# Tuning a minibinder against a Cyprinodon extracellular matrix protein 1-like target

The target, extracellular matrix protein 1-like from Cyprinodon, possibly a single domain of it: TKRNSQTPVQVPFPPAVPHAGNINAICQNSHCRQRYPPSYFPRSGVSHLRRRGTAINRLESWYSLCCSSFSAEEEKLCCLQQAWKQALTRFCVEEFSTMTLAYNCCENTGEDRWRCFIGRLEKPDYSCVPGYTAPSMASEPGFTYDQSAC

The starting design, a 79-residue minibinder: QRFNFTSEEAEREIGRIAYRQLRAVVGEAGLRRLFADDDGDITEDNITYRSARRAYEKLSASDKSDFQRRLRREFRKLL

The site is largely helical. The target's Val93 and Phe96 offer a hydrophobic surface that continues into a loop at Met99, with charged Arg90, Glu107 and Arg113 nearby. The binder meets it with helices 1, 3 and 4 and the loops at both ends. Residues numbered up to 79 below are the binder's, and higher numbers are the target's.

All structures and changes in binding here are computed predictions, with nothing measured. Each trial makes two swaps in the parent, the best design so far, so credit or blame can rarely go to just one.

## Y49N/F75M

What happens when aromatic rings in helices 3 and 4 give way to asparagine and methionine? Predicted affinity falls. In the parent, Tyr49 lies against the target's Phe96, Ala102 and Glu107 and hydrogen-bonds to the Thr100 backbone, while Phe75 covers Val93, Phe96 and Ser97. The variant cannot be placed reliably, but losing both rings plausibly leaves hydrophobic surface uncovered.

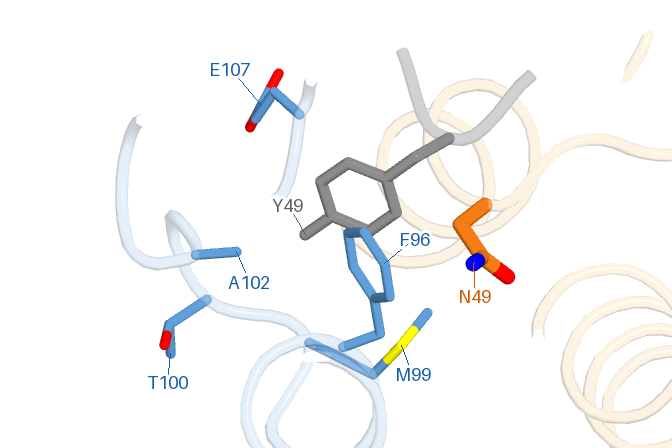
Y49N near the target's Phe96, Thr100 and Glu107, with the old side chain gray, the new one orange and target residues blue. The close-ups each come from a single predicted structure, whose polar contacts are dashed; the description keeps to bonds found in a majority of the models.

## I14L/F67Y

How do conservative swaps in helices 1 and 4 fare? The variant ranks worse, and its position is uncertain. The parent's Ile14 rests on the target's Val93 and Phe96, and Phe67 on Met99. Leucine branches differently and tyrosine adds a hydroxyl, either of which could upset a close hydrophobic fit.

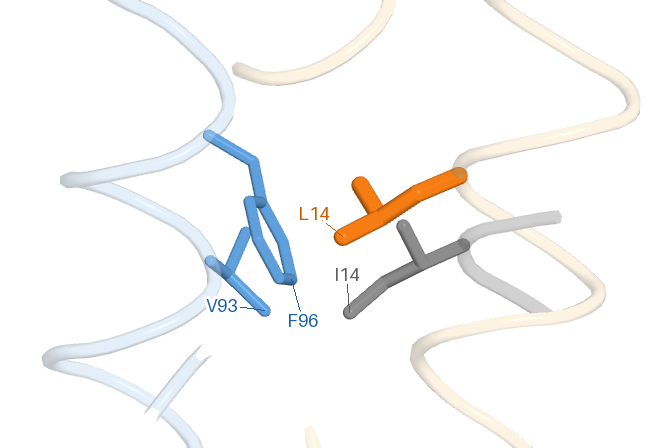
I14L beside the target's Val93 and Phe96.

## F3P/Y49R

What about proline in the N-terminal loop and arginine in helix 3? Predicted affinity is far higher, and this becomes the parent. Phe3 only grazed the target's Arg90, and Pro3 has no lasting contact. Arg49 gives up tyrosine's bond to Thr100, but hydrogen-bonds to the backbones of Cys92 and Cys106 and packs against both, as well as Phe96 and Glu107.

The binder's Arg53 takes over contacts with Phe96, Ala102 and the Thr100 backbone, while Ser7 leaves Trp114 and Arg50 loses its salt bridge to Glu107. Arginine's long stem and hydrogen-bonding tip may suit position 49 despite the like charge of the target's Arg113, though proline could also contribute.

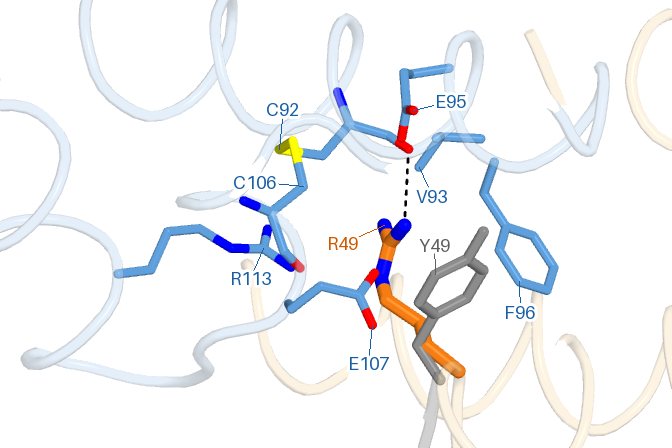
Y49R among the target's Cys92, Phe96, Cys106, Glu107 and Arg113.

## A10Q/R50Q

How does the design take a glutamine in each of helices 1 and 3? Predicted affinity is lower. Both old residues only brushed the target. Gln10 packs against Thr89 and Val93 and hydrogen-bonds to the Thr89 backbone and Arg113, while Gln50 bonds to Glu107. However, Arg49 loses Glu107, and Arg53 loses Phe96 and Ala102, so the new bonds may come at the expense of more useful packing.

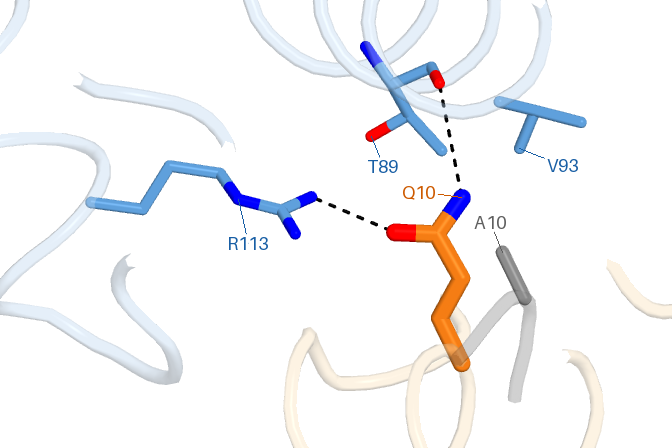
A10Q with the target's Thr89, Val93 and Arg113.

## R49N/Y56F

Where do asparagine and phenylalanine in helix 3 leave the design? It ranks far worse, with no dependable binding geometry. Asparagine is probably too short to reach the backbone groups that Arg49 holds. Phe56 keeps the ring that lay on the target's Met99 and drops only a hydroxyl, but its share of the loss is unknown.

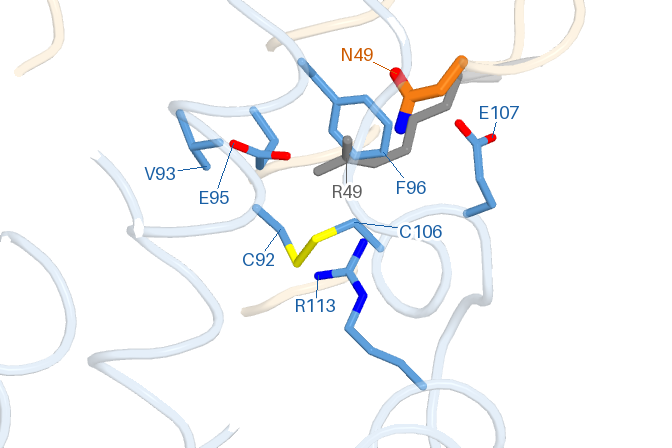
R49N near the target's Cys92, Phe96 and Cys106.

## E11Q/Q68L

What follows from removing a charge in helix 1 and an amide in helix 4? Predicted affinity falls steeply, and the pose is unresolved. The parent's Glu11 touches the target's Thr109 and forms a salt bridge with Arg113, while Gln68 touches Met99 and bonds to the Thr98 backbone. Neutral glutamine cannot form that bridge, and leucine's side chain cannot hydrogen-bond.

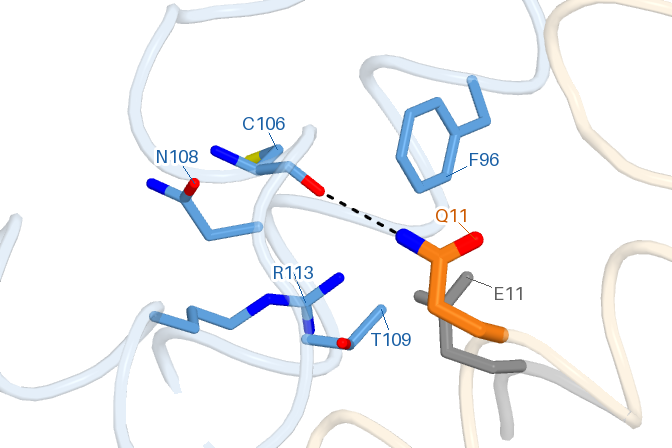
E11Q near the target's Thr109 and Arg113.

## R49F/Q68H

How do rings fare at these positions in helices 3 and 4? Predicted affinity is much lower, and no trustworthy complex emerges. Phenylalanine could cover the target's Phe96 but cannot make Arg49's backbone bonds. Histidine is shorter and stiffer than Gln68 and may fit poorly beside Thr98 and Met99.

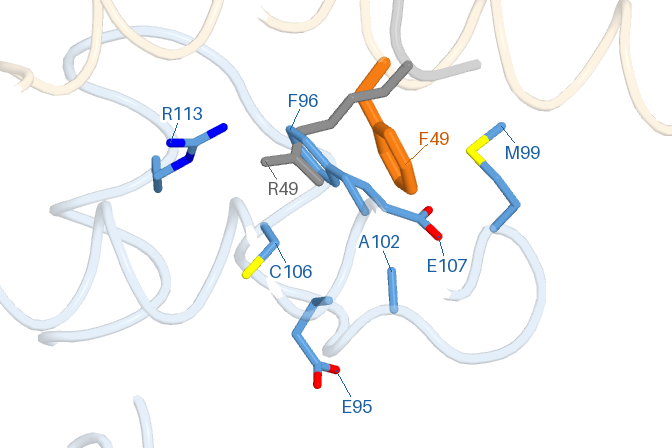
R49F near the target's Phe96, Cys106 and Glu107.

## E11Q/R53E

What if helix 1 loses a negative charge and helix 3 has a positive one reversed? The design ranks far worse and finds no clear placement. The parent's Arg53 packs against the target's Phe96 and Ala102, bonds to Thr100 and pairs with Glu107, which would be expected to repel a glutamate. Glu11's bridge to Arg113 is also forfeited again.

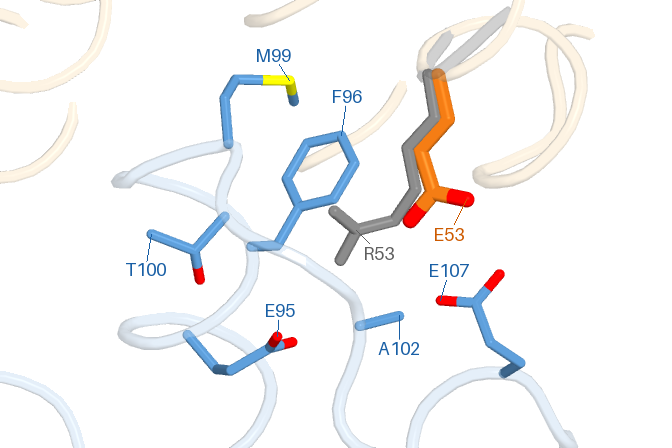
R53E laid onto the parent's pose, near the target's Glu95, Phe96 and Glu107.

## L71Y/L79K

What comes of replacing leucines in helix 4 and at the C-terminus? Predicted affinity falls. Tyr71 keeps leucine's contacts with the target's Ser97 and Met99, adding Thr98 and a bond to the Phe96 backbone. Leu79 had lain on Arg90, Val93 and Glu94 and bonded to Arg90 through its backbone, whereas Lys79 makes no steady contact.

The binder also shifts: Gln68 gains a bond to the Met99 backbone, but Ala18 in helix 1 leaves Phe96, and Arg49 loses Cys92 hydrogen bonding and Glu107 packing. The larger ring may be displacing its neighbours.

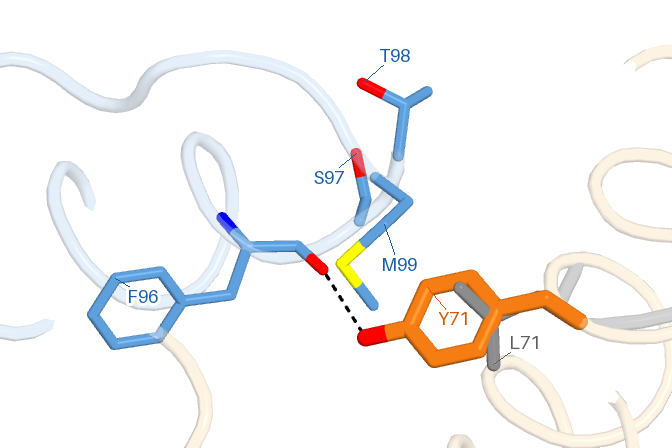
L71Y with the target's Phe96, Ser97, Thr98 and Met99, the old binder laid onto the new pose.

## A10G/A52V

What happens when one alanine shrinks in helix 1 and another grows in helix 3? Predicted affinity rises, making this the new parent. Gly10 gives up a faint touch on the target's Thr89 and Val93. Val52 keeps alanine's contact with Phe96 and also reaches Met99, plausibly filling a small hydrophobic gap. Elsewhere, Thr6 gains Gln86, Arg49 loses its Cys106 bond and Glu107 packing, and Arg53 leaves Phe96.

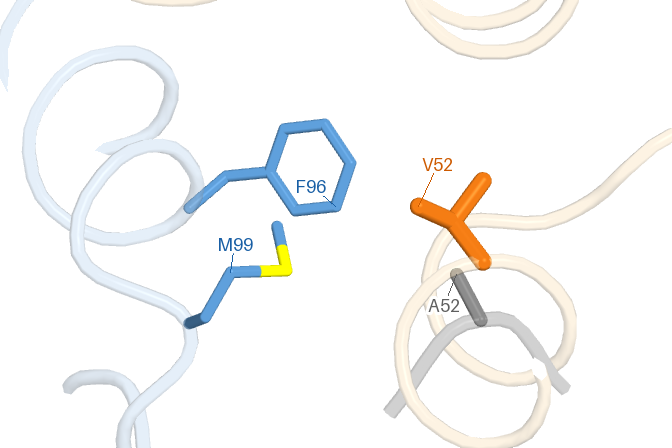
A52V beside the target's Phe96 and Met99.

## A18R/L79M

How do arginine in helix 1 and a terminal methionine fare? The variant ranks far worse, and its docking is unclear. Ala18 sits against the target's Phe96, where a long, charged side chain may have no room. Methionine is a milder change to Leu79, which packs against Arg90 and bonds to it through the backbone.

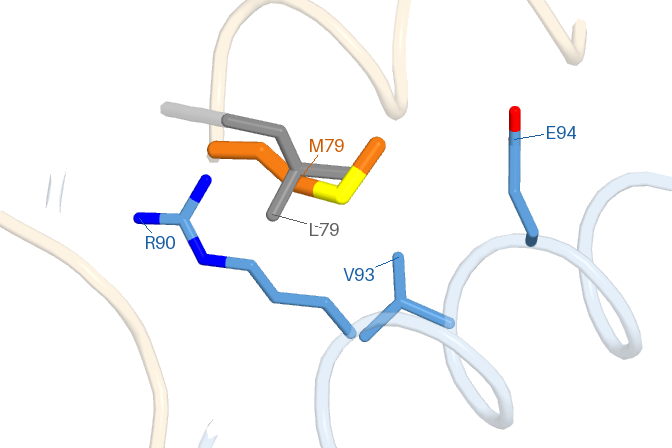
L79M near the target's Arg90, Val93 and Glu94.

## R49L/Q68L

What do leucines do in helices 3 and 4? Predicted affinity is far lower. Leu49 still touches the target's Phe96 but loses arginine's bond to the Cys92 backbone, and Leu68 trades the Thr98 bond for packing on Met99. Phe5 gains Thr89 and Leu71 gains Phe96, while Val52 loses Met99. Hydrophobic contact alone seems a poor substitute for these polar side chains.

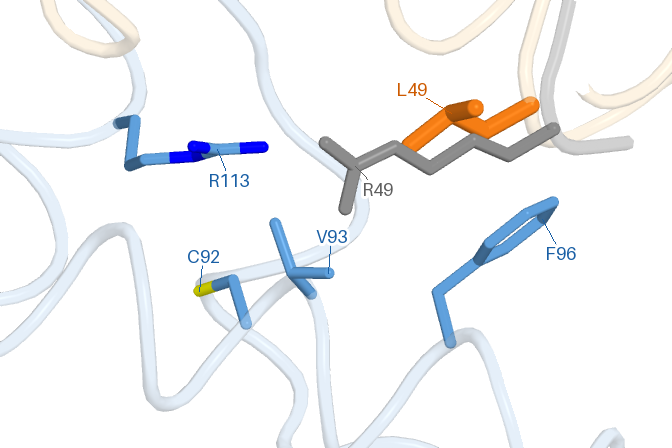
R49L among the target's Cys92, Phe96 and Arg113.

## R49E/L79K

What about glutamate in helix 3 with lysine at the C-terminus? Predicted affinity is lower. Glu49 removes the like charge near the target's Arg113 and keeps Phe96, but loses the Cys92 bond. Lys79 keeps the backbone bond to Arg90 without leucine's packing. Glu11 exchanges its Arg113 bridge for a bond to the Gly110 backbone, and Arg53 bonds to Thr100. Any relief from repulsion apparently fails to cover the losses.

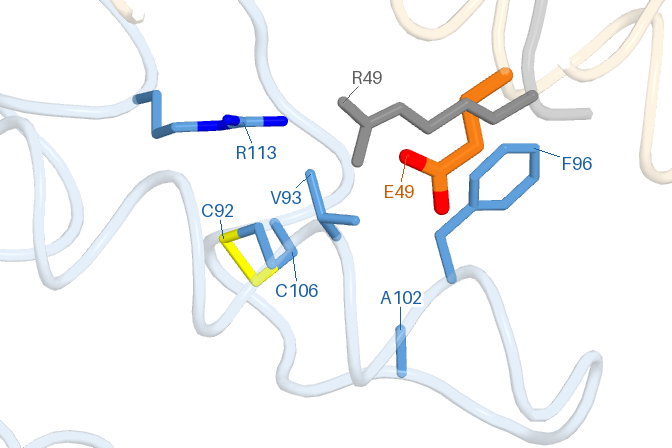
R49E near the target's Cys92, Phe96 and Arg113.

## R2Y/Y56L

How does adding a ring near the N-terminus and removing one from helix 3 work out? Predicted affinity drops sharply, with no settled pose. The parent's Arg2 touches the target's Gly142 and lies near the like-charged Arg90. Tyrosine would remove that repulsion, but Leu56 may cover Met99 less well than Tyr56 does.

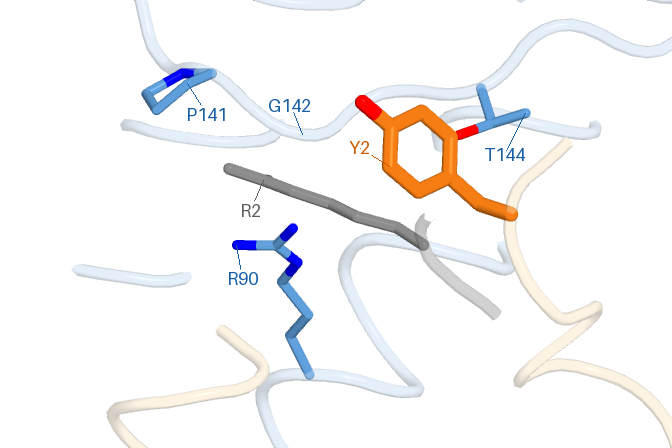
R2Y near the target's Arg90, Pro141, Gly142 and Thr144.

## E11A/L71V

What results from shortening side chains in helices 1 and 4? The design ranks far worse and cannot be positioned with confidence. Alanine cannot replace Glu11's salt bridge to the target's Arg113, and valine may fall short of Ser97, which Leu71 touches. Every variant lacking Glu11 has ranked far worse, though always with a second swap.

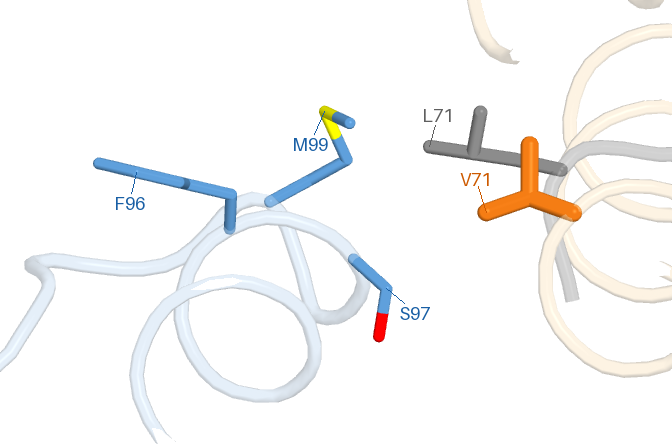
L71V near the target's Phe96, Ser97 and Met99.

## E57R/Q68R

How does the design respond to arginines in helices 3 and 4? Predicted affinity is higher, and both swaps are carried forward. Glu57 barely reached the target's Met99, and Arg57 has no stable contact. Arg68 lies against Met99 in place of glutamine's bond to Thr98. Arg53 gains Ala102 and the Thr100 backbone, and Leu71 gains Phe96.

Leu68 also touched Met99 in a design that ranked far worse, so that contact alone does not explain the gain. Added positive charge might suit the target's nearby glutamates.

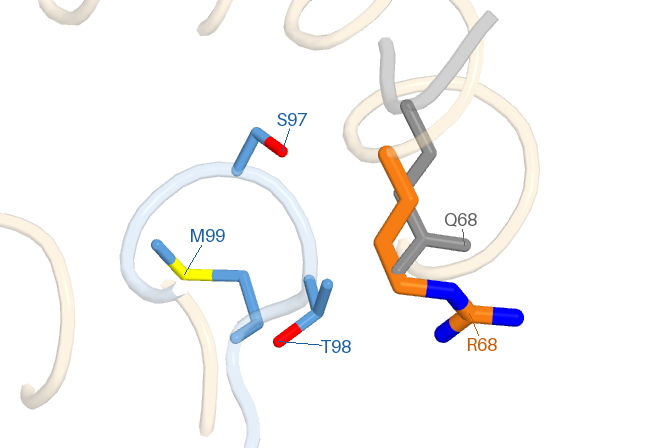
Q68R beside the target's Ser97, Thr98 and Met99.

## Y56H/F67Y

What if rings in helices 3 and 4 become more polar? Predicted affinity falls a long way, leaving the pose in doubt. Tyr56 and Phe67 both press on the target's Met99 in the parent. A smaller histidine and an extra hydroxyl probably make a poorer enclosure for that nonpolar side chain.

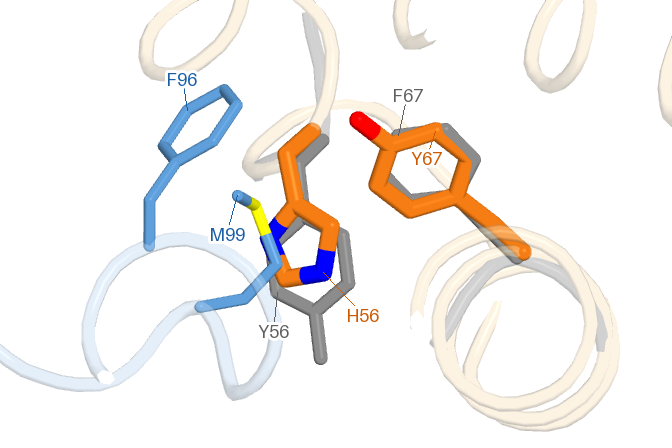
Y56H and F67Y laid onto the parent's pose, near the target's Phe96 and Met99.

## K64Q/F67Y

How does the same tyrosine fare with a neighbouring swap in helix 4? The variant ranks far worse, again without a reliable placement. Lys64 has no consistent target contact, so suspicion falls on the hydroxyl added to Phe67 beside the target's Met99. An effect of Gln64 on charge or folding remains possible.

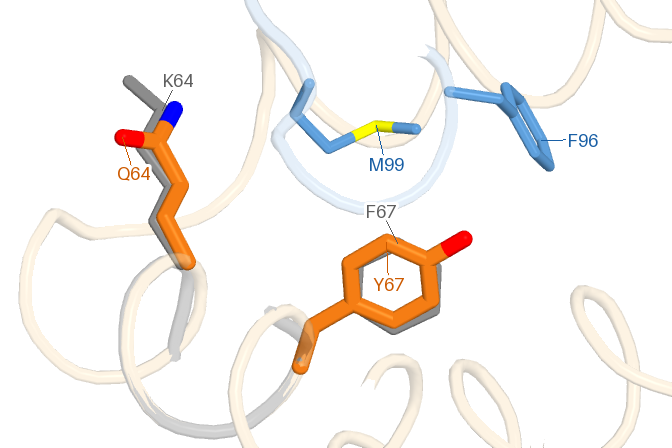
F67Y and K64Q laid onto the parent's pose, near the target's Phe96 and Met99.

## T6M/V52L

What do larger side chains do in the N-terminal loop and helix 3? Predicted affinity is much lower. Thr6 touched the target's Lys85, Gln86 and Trp114, but Met6 keeps only Lys85. Leu52 retains Phe96 and loses Met99. Phe5 gains Thr89, while Leu71 leaves Phe96. Compact, branched residues appear to fit these spots better.

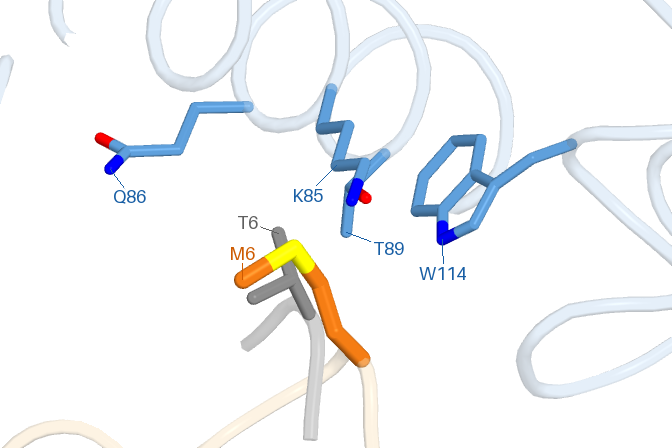
T6M with the target's Lys85, Gln86, Thr89 and Trp114.

## What this target wants from a binder

The best design overall is F3P/A10G/Y49R/A52V/E57R/Q68R, which ranks far better than the start and has a confidently predicted interface.

Its sequence: QRPNFTSEEGEREIGRIAYRQLRAVVGEAGLRRLFADDDGDITEDNITRRSVRRAYRKLSASDKSDFRRRLRREFRKLL

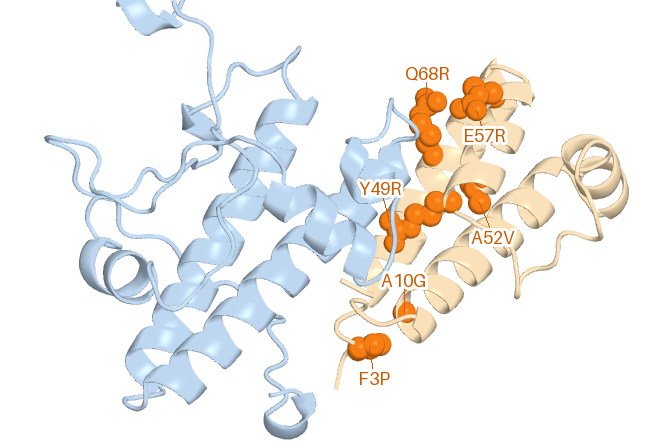
The final complex, with the target pale blue, the binder pale orange and side chains that differ from the start as orange spheres.

The predictions favor a close hydrophobic fit over the target's Val93, Phe96 and Met99. The binder's Ile14, Ala18, Leu71 and Phe75 cover Phe96, with Ile14 and Phe75 also on Val93. Val52 spans Phe96 and Met99, Tyr56 and Phe67 flank Met99, and Leu79 rests on Arg90 and Val93.

Around that core, they favor long, charged side chains: Glu11 paired with the target's Arg113, Arg50 with Glu107, and Arg53 with Glu95 while it bonds to the Thr100 backbone. Arg49 and Arg68 lie along Phe96 and Met99 respectively. Small residues are preferred at binder positions 6 and 10.

With the caution that every swap had a partner, the predictions argue against neutralizing Glu11, reversing the charge of Arg53, replacing Arg49, adding a hydroxyl to Phe67, or putting lysine at position 79. They also disfavor enlarging Ala18 or Val52, resizing Leu71, and adding hydrogen bonds that cost packing on Phe96.